# A nanobody against a DUF1905 domain

An arginine on a loop of the target, a DUF1905 domain-containing protein, is the landmark of this site. In the starting nanobody (VHH), side chains from CDR1, CDR3 and the framework converge on it. Every structure and binding outcome described here comes from computation, not from experiment.

Target sequence: MENKEAEIKRNVFEFQAVIEAVPDKGGAYVRYPGDIRKELGKGRVKVEVTFDGEPYLGSIVNMGVKNEDGSVCYIIGIRKDIRSKIGKQPGDMVFVKVKEFIK

Starting nanobody: QVQLQESGGGLVQAGGSLRLSCAASGSFFEIIETGWYRQAPGKQRELLASIYPGNFTLYADSVKDRFTISRDNAKNTVYLQINSLKPEDTAVYYCNSWIRLRSGNYDDYWGQGTQVTVSS

Computed backbone of the complex, before any changes:
Amino acid sequence: MENKEAEIKRNVFEFQAVIEAVPDKGGAYVRYPGDIRKELGKGRVKVEVTFDGEPYLGSIVNMGVKNEDGSVCYIIGIRKDIRSKIGKQPGDMVFVKVKEFIK
Amino acid sequence: QVQLQESGGGLVQAGGSLRLSCAASGSFFEIIETGWYRQAPGKQRELLASIYPGNFTLYADSVKDRFTISRDNAKNTVYLQINSLKPEDTAVYYCNSWIRLRSGNYDDYWGQGTQVTVSS
Repeated sequence: MENKEAEIKRNVFEFQAVIEAVPDKGGAYVRYPGDIRKELGKGRVKVEVTFDGEPYLGSIVNMGVKNEDGSVCYIIGIRKDIRSKIGKQPGDMVFVKVKEFIK
Repeated sequence: QVQLQESGGGLVQAGGSLRLSCAASGSFFEIIETGWYRQAPGKQRELLASIYPGNFTLYADSVKDRFTISRDNAKNTVYLQINSLKPEDTAVYYCNSWIRLRSGNYDDYWGQGTQVTVSS
């Protein structure tokens, strides 16, 4: 019996999020509403992501942001060049599509 | 073929500073992401800071006031400046880079680590 293809077809996870600034450091991110530890068994996931349809490669990571209940809130960084292309800045809402990058 | 080499660790007194380096060598097209991690004995490896093209950076809350990630593209080197060091910062520090190879494939590379020991 053949295993499923080594290339895993993940569902695209879609959500809207507010772009949040990293104080004093100039970075920005969106909160990821899922829990990659439960979903994928990983504390960091490499992803193909789009922000308002603009694609790039990034990671879902734990950087110490917490949900209201104290659990880990994973984040996805949103680079300045991407923010410039979509014409958005911290405080703005962005539509996010994300799936795990499989090499 | 691609190698990452950390350097800059050592023994330092509490309150001191170190500058860690992560030099990439070999044949590759582009570095997508570099992260600095640390692992103390008996603990899980934790991500401290990441840097992306265009000098976009992210930091773990636990270190954002004391650590700074930066890079020198001409040297293919990423730095981690670690200030106001505490005994709790004692760990092996690793860099990891997600790299696009000239073949078009992508892969992660880890360095061997550099020991940071902070004495009281």

Numbering is sequential along each chain, with no antibody scheme applied. The arginine is target R44. Nearby target strands carry K46, L57, G58, S59 and V61, while loops supply M63 and R79. Each trial mutates the nanobody and is compared with the current lead, initially the starting design.

## The CDR loops along the target's strands

The first trial is Y52→T in CDR2, where the tyrosine lightly touches target G58, S59 and R79. The variant is a poorer predicted binder, and the model cannot place it reliably. Threonine keeps a hydroxyl but probably lacks the reach and broad surface of the ring.

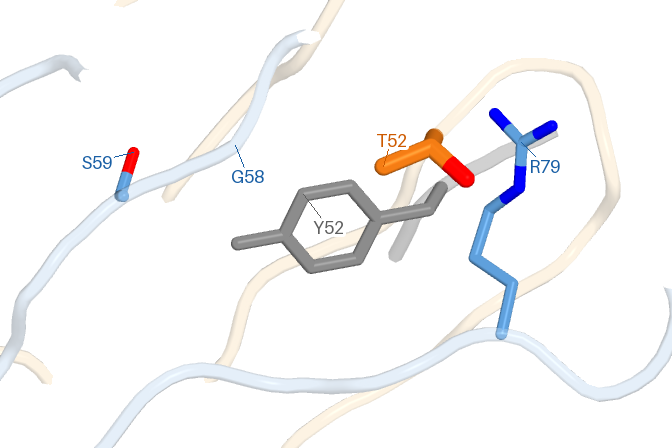
Y52→T beside target G58, S59 and R79, with the old side chain gray, the new one orange and target residues blue. The close-ups each come from a single predicted structure, whose polar contacts are dashed; the text follows the consensus of the predictions, so the two can differ.

Next door, P53→M replaces a proline that just grazes target R79. It comes out behind in the prediction, again without a dependable pose. So light a contact explains little, but proline restricts the backbone and may help to hold CDR2 in shape.

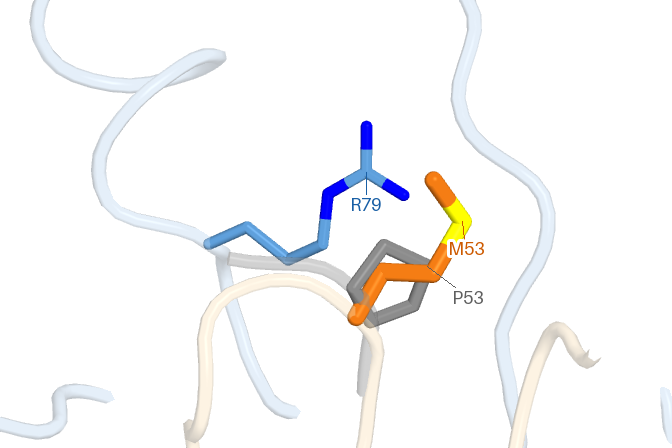
P53→M near target R79.

The next trial pairs I32→R with F56→W. In CDR1, I32 brushes target L57, while in CDR2, F56 lies against target G27, A28, G77, I78 and R79. The pair is a far poorer predicted binder, and its placement is uncertain. An added positive charge may be unwelcome on this basic surface, or tryptophan may be too bulky, and the trial cannot separate the two.

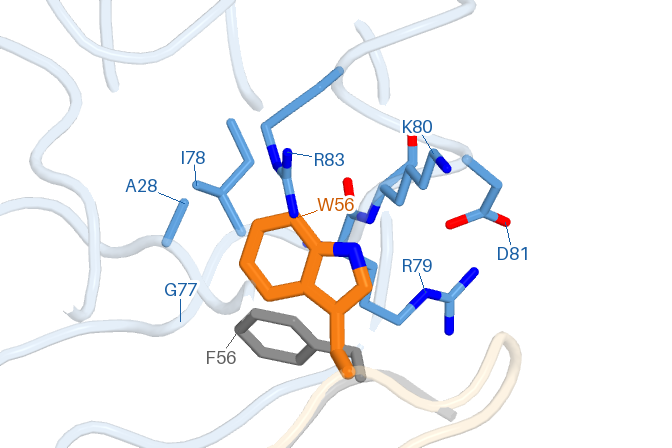
F56→W, overlaid on the earlier pose, among target A28, G77, I78 and R79.

E33→D shortens a CDR1 glutamate that forms a salt bridge with target R44 and a hydrogen bond with target S59. The prediction puts it far behind, with no trustworthy pose. Since the charge is unchanged, geometry is the likely cause: aspartate is one methylene shorter and may be unable to reach both partners.

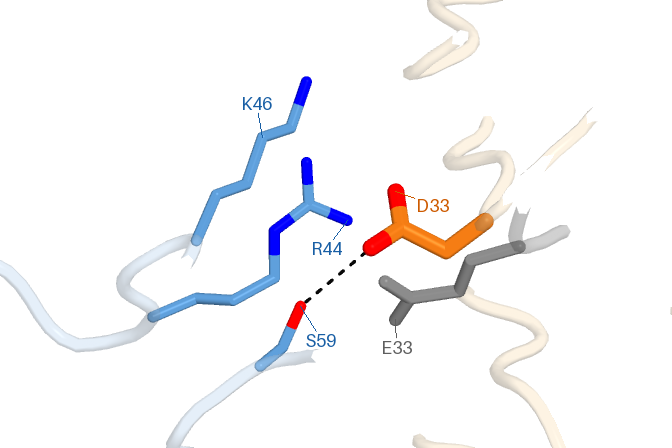
E33→D with target R44, K46 and S59.

I32→V trims the isoleucine at the edge of target L57. Predicted binding is essentially unchanged, and the starting design remains the current lead. Valine makes the same glancing contact, suggesting that the missing carbon contributes little.

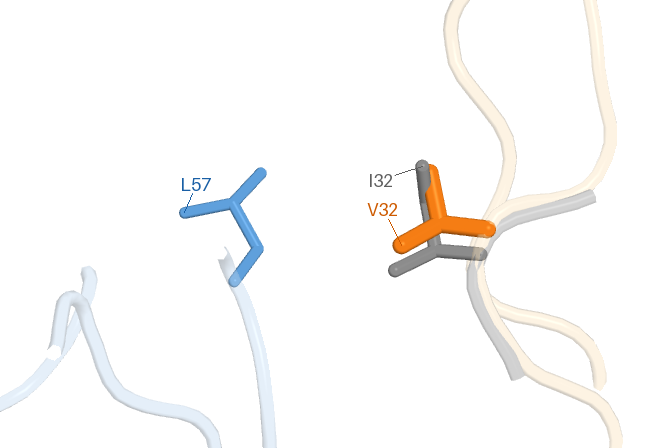
I32→V next to target L57.

N55→E puts a negative charge on a CDR2 residue that has no persistent contact with the target. This variant is a better predicted binder and becomes the current lead. The glutamate has no regular partner in this model either, so contacts do not explain the gain. A general attraction to the target's lysines and arginines is one possibility.

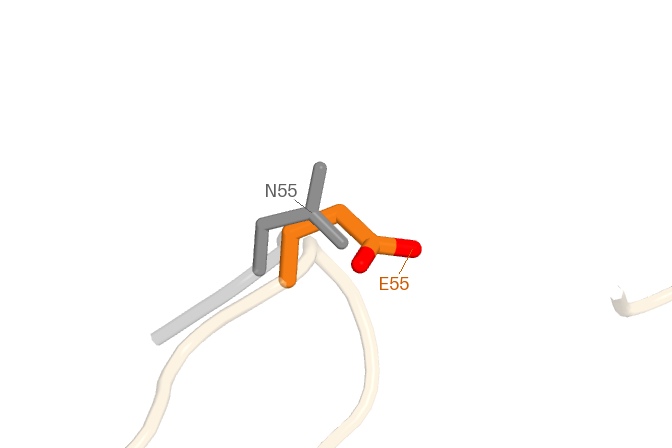
N55→E, with no target residue close enough to be drawn.

## The hydrophobic patch and the basic cluster

L58→H alters a CDR2 leucine in light contact with target V22, A28, M63 and G77. It comes out far behind in the prediction, and no convincing pose emerges. These neighbors are nonpolar, so histidine's ring nitrogens would probably be sheltered from water with few hydrogen-bond partners to compensate.

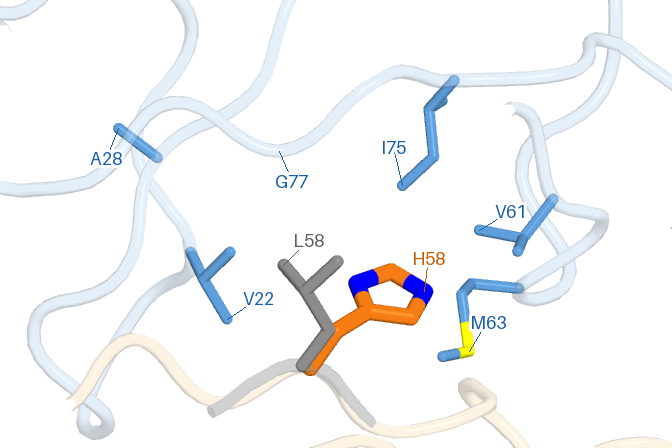
L58→H, overlaid on the earlier pose, near target V22, A28, M63 and G77.

In CDR3, D108→Y replaces an aspartate that rests against target K46 and forms a salt bridge with it. The result is a far poorer predicted binder that the model cannot position with confidence. Tyrosine cannot supply the ion pair, and its bulk may also fit badly beside target K46 and R44.

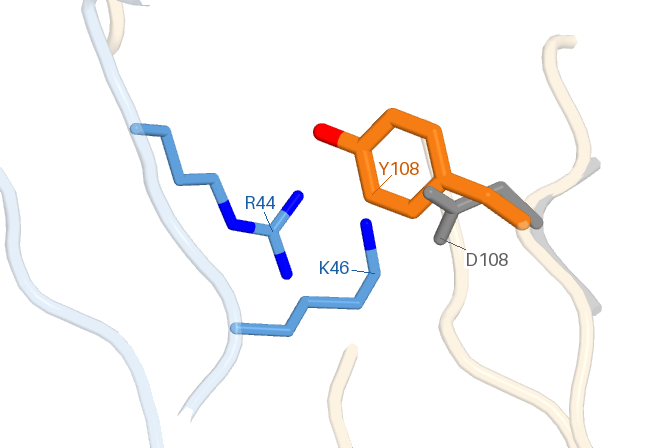
D108→Y, overlaid on the earlier pose, beside target R44 and K46.

I32→Q makes the side chain that skims target L57 polar. The variant falls behind in the prediction. Glutamine lightly touches target L57 and R79, and the surrounding contacts rearrange. Binder E33 gains a salt bridge to target K46 as binder D108 loses its own. Binder W98 leaves target L57 and, along with binder D107, packs against target K103. Given the valine result, a branched nonpolar residue here may help keep its neighbors in place.

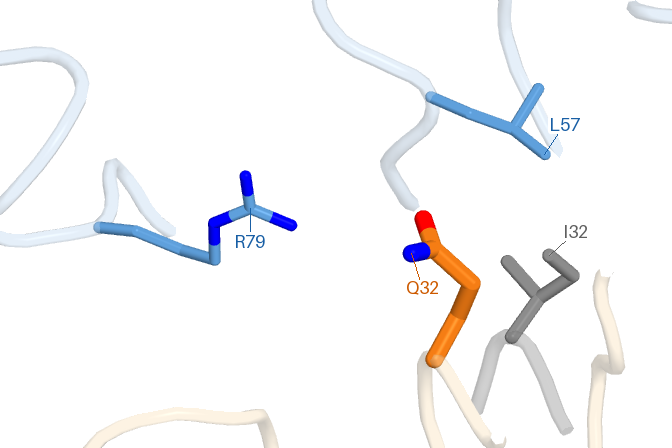
I32→Q with target L57 and R79.

S50→M lengthens a small CDR2 residue that only just meets target M63. The prediction places it ahead, making it the current lead. Methionine reaches target R44, V61 and M63, all lightly, and binder I32 now settles against target L57. The flexible, nonpolar chain probably fills space that serine leaves empty.

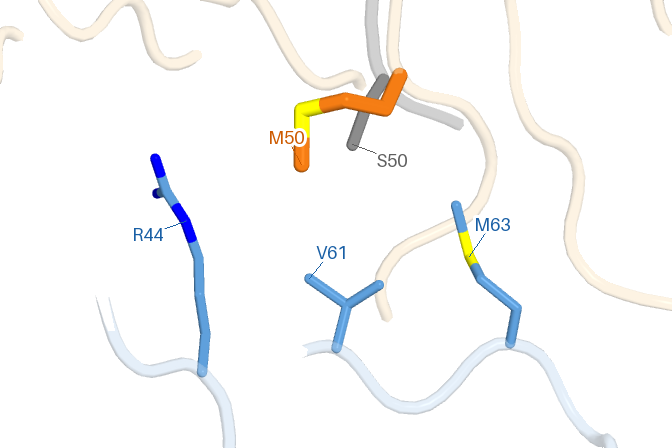
S50→M among target R44, V61 and M63.

L58→F puts an aromatic ring in place of the leucine that grazes target V22, A28, M63 and G77. It is a poorer predicted binder. The ring packs against target V22, A28, Y29 and G77, so the added contact does not pay off. Its rigid shape may fit less comfortably, although the contacts reveal no specific fault.

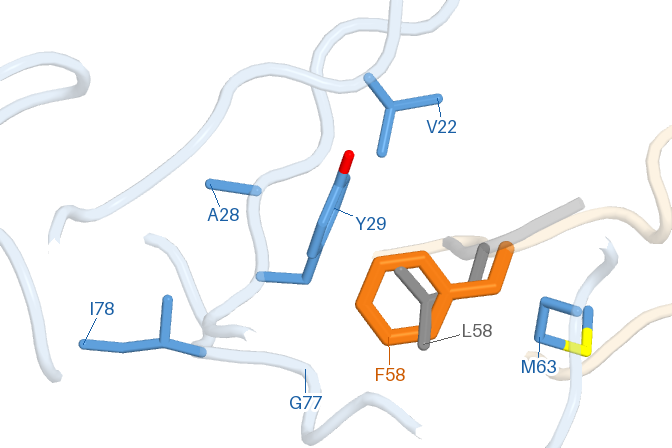
L58→F near target V22, A28, Y29, M63 and G77.

L58→A cuts the same leucine, with its light hold on that patch, down to a methyl group. This also comes out behind in the prediction. Alanine packs only against target M63, while binder I32 loses target L57 and binder F56 loses target I78. Taken together, the substitutions suggest that the patch suits a medium-sized aliphatic residue.

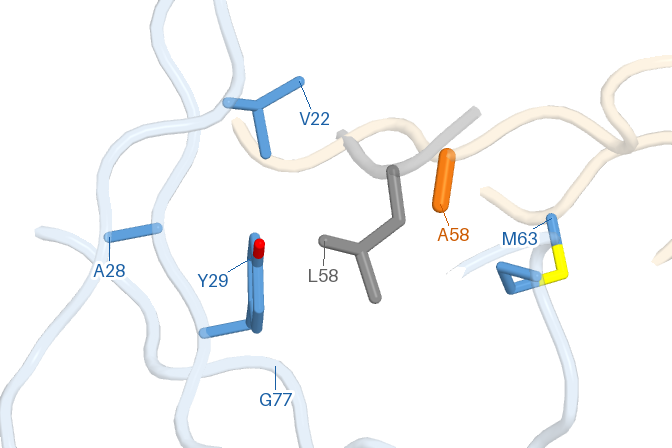
L58→A near target V22, A28, M63 and G77.

## The aromatic side chains of CDR3 and CDR2

W98→F shrinks the CDR3 tryptophan that spreads over target K46, L57, G58 and F101. Predicted binding is far poorer. Phenylalanine retains target K46 and F101 but loses target L57 and G58. Glycine leaves a flat stretch of strand exposed, and the larger indole is probably needed to cover it.

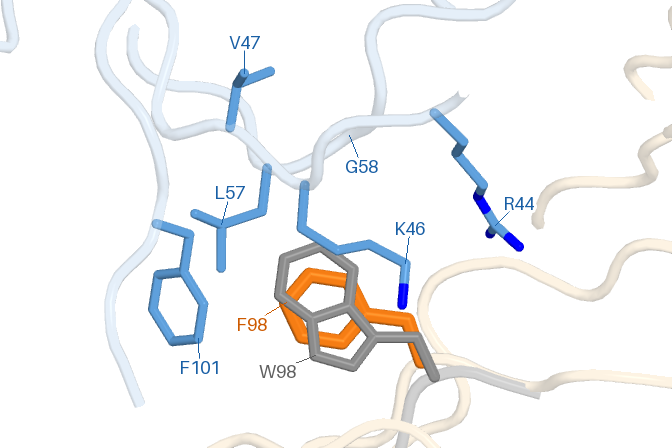
W98→F with target K46, L57, G58 and F101.

F56→L exchanges the ring lying against target G27, A28, G77, I78 and R79 for a branched aliphatic chain. The mutant comes out ahead in the prediction and takes over as the current lead. Leucine keeps all those partners except target A28. This spot seems to need nonpolar cover without needing a ring, and the smaller group may sit more easily against the backbone.

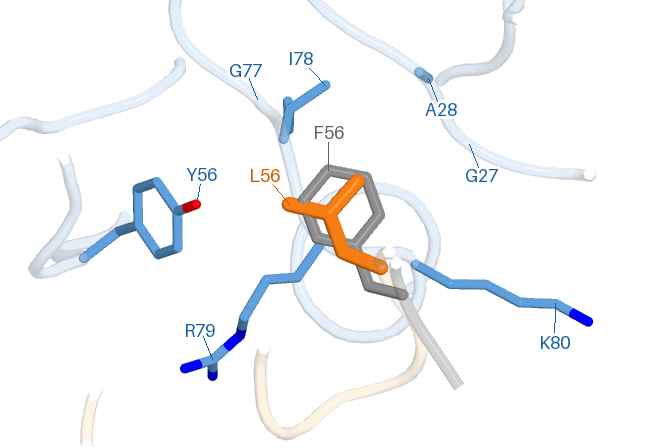
F56→L among target G27, A28, G77, I78 and R79.

Y52→I replaces a tyrosine that, in the current lead, packs against target Y56 and R79. It makes a poorer predicted binder, and the nanobody shifts on the target. Isoleucine contacts target V61 instead, binder P53 takes up target Y56 and R79, and binder M50 presses on target R44. Binder L47, in the framework, loses target V61 and M63, and binder E55 loses a contact it has by now made with target K80. As with threonine, a short branched residue seems unable to span the surface that tyrosine covers.

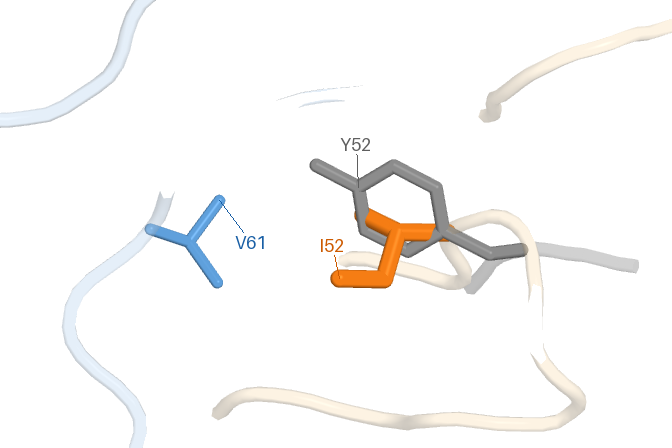
Y52→I near target V61, with the old binder laid onto the new pose.

## Around target R44 and the R79–D81 edge

N96→K changes a CDR3 asparagine that hydrogen-bonds to target R44. The prediction leaves it far behind. Lysine finds no lasting partner and the pose moves, breaking the salt bridge from binder E33 to target R44 and pulling binder L47 off target V61 and M63. A new salt bridge from binder E30 to target R79, and packing of binder Y52 on target S59 and V61, do not compensate. Repulsion between the lysine and target R44 is the likely cause.

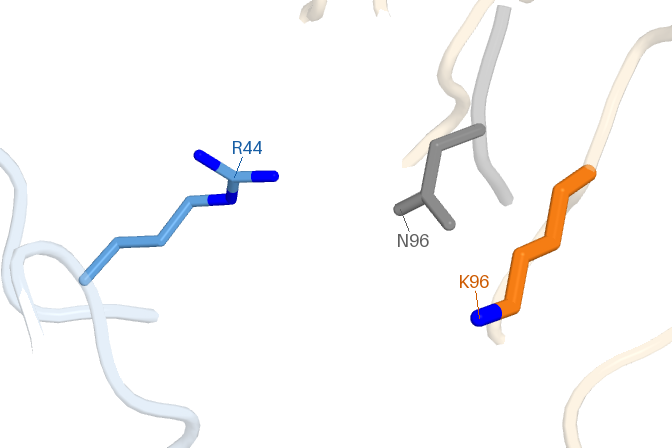
N96→K beside target R44.

E33→Q and G54→K are tried together. E33 engages target R44 and S59, while G54 in CDR2 makes a backbone-to-backbone hydrogen bond with target K80. This combination is a far poorer predicted binder and yields no reliable pose. Glutamine has glutamate's length without its charge, so losing the salt bridge is a plausible cause, though this trial alone cannot clear the lysine.

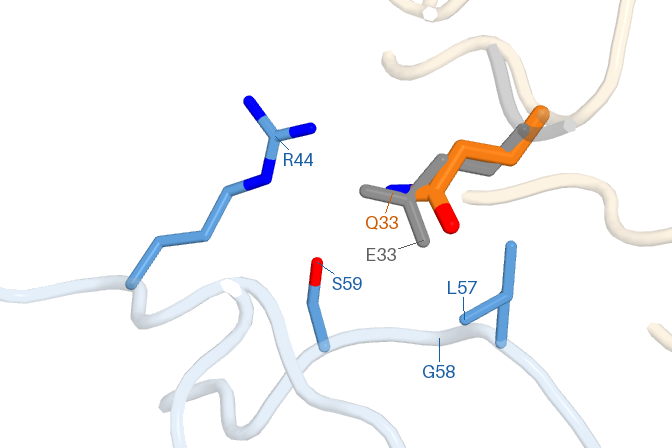
E33→Q, overlaid on the earlier pose, with target R44, L57, G58 and S59.

Another pairing joins G54→K with N96→L, changing the glycine bonded to the backbone of target K80 and the asparagine bonded to target R44. It comes out ahead in the prediction and becomes the current lead. K54 packs against target R79 and D81, and L96 lies against target R44. Binder M50 gains packing on target V61, binder Y52 on target G58 and binder A60 on target M63, while binder D61 loses target G64.

Neither mutation can take the credit alone. Still, position 96 evidently can do without its hydrogen bond, perhaps because an uncharged chain can nestle against arginine without repelling it. Lysine is also tolerated at 54, which points to E33→Q as the likelier problem in the previous trial.

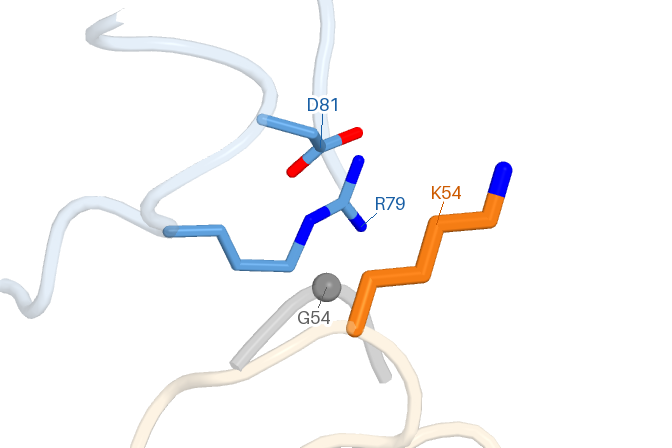
G54→K against target R79 and D81.

K54→Y and L56→A change the lysine on target R79 and D81 and the leucine on target G27, G77, I78 and R79. The double mutant is a poorer predicted binder. Tyrosine keeps the lysine's partners, but alanine retains only target R79. Binder M50 loses target M63, binder E55 loses its packing on target K80, and binder Y52 loses a hydrogen bond to the backbone of target S59. Reduced cover at 56 is a reasonable explanation, though the tyrosine may contribute.

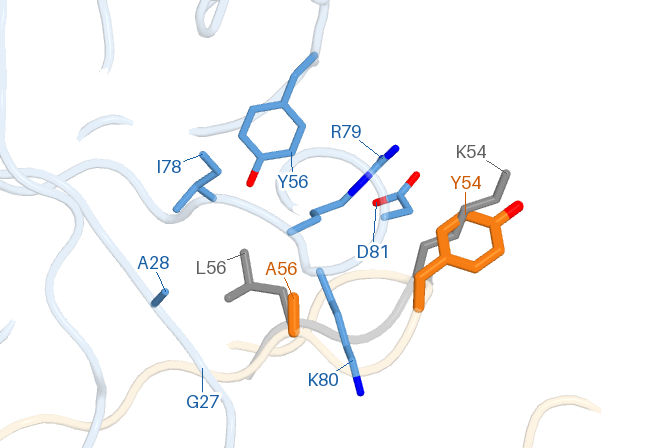
L56→A and K54→Y near target G27, I78, R79, K80 and D81.

## The whole interface

The best design overall carries S50→M, G54→K, N55→E, F56→L and N96→L. It is a far better predicted binder than the starting nanobody, and its interface is modelled with confidence.

Final nanobody: QVQLQESGGGLVQAGGSLRLSCAASGSFFEIIETGWYRQAPGKQRELLAMIYPKELTLYADSVKDRFTISRDNAKNTVYLQINSLKPEDTAVYYCLSWIRLRSGNYDDYWGQGTQVTVSS

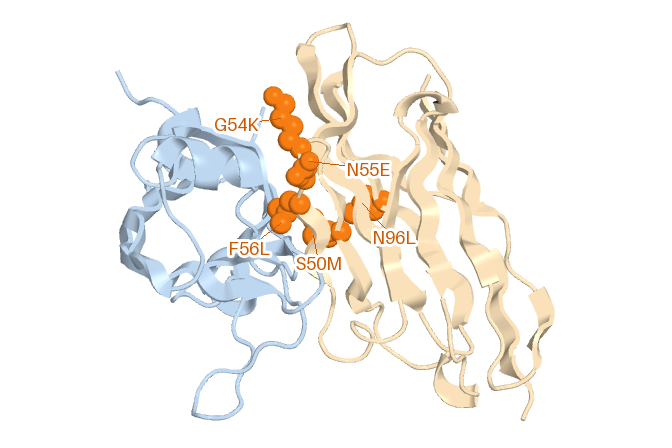
The final complex, with the target pale blue, the binder pale orange and side chains that differ from the start as orange spheres.

The predictions favor acidic side chains facing the target's basic residues. Binder E33 needs both its length and, probably, its charge to engage target R44 and S59. Binder D108 pairs with target K46 and R44 in the final model. Binder E55 forms a salt bridge and a backbone hydrogen bond with target K80, though neither is evident when it is introduced.

They also favor large aromatics over the exposed strand: binder W98 across target K46, L57, G58 and F101, and binder Y52 across target Y56, G58 and R79. Elsewhere, moderate nonpolar side chains do best, with methionine at binder position 50 on target V61 and M63, leucines at 56 and 58 around target G77, and isoleucine or valine at 32 by target L57. Proline is preferred to methionine at 53, while K54 and L96 are supported only as a pair.

The changes to avoid, according to the predictions, are a positive charge at binder position 96 beside target R44, shortening or removing the acids at 33 and 108, shrinking the aromatics at 52 and 98, and a polar residue at 32. At 58, a ring or a mere methyl group is a poor substitute for leucine.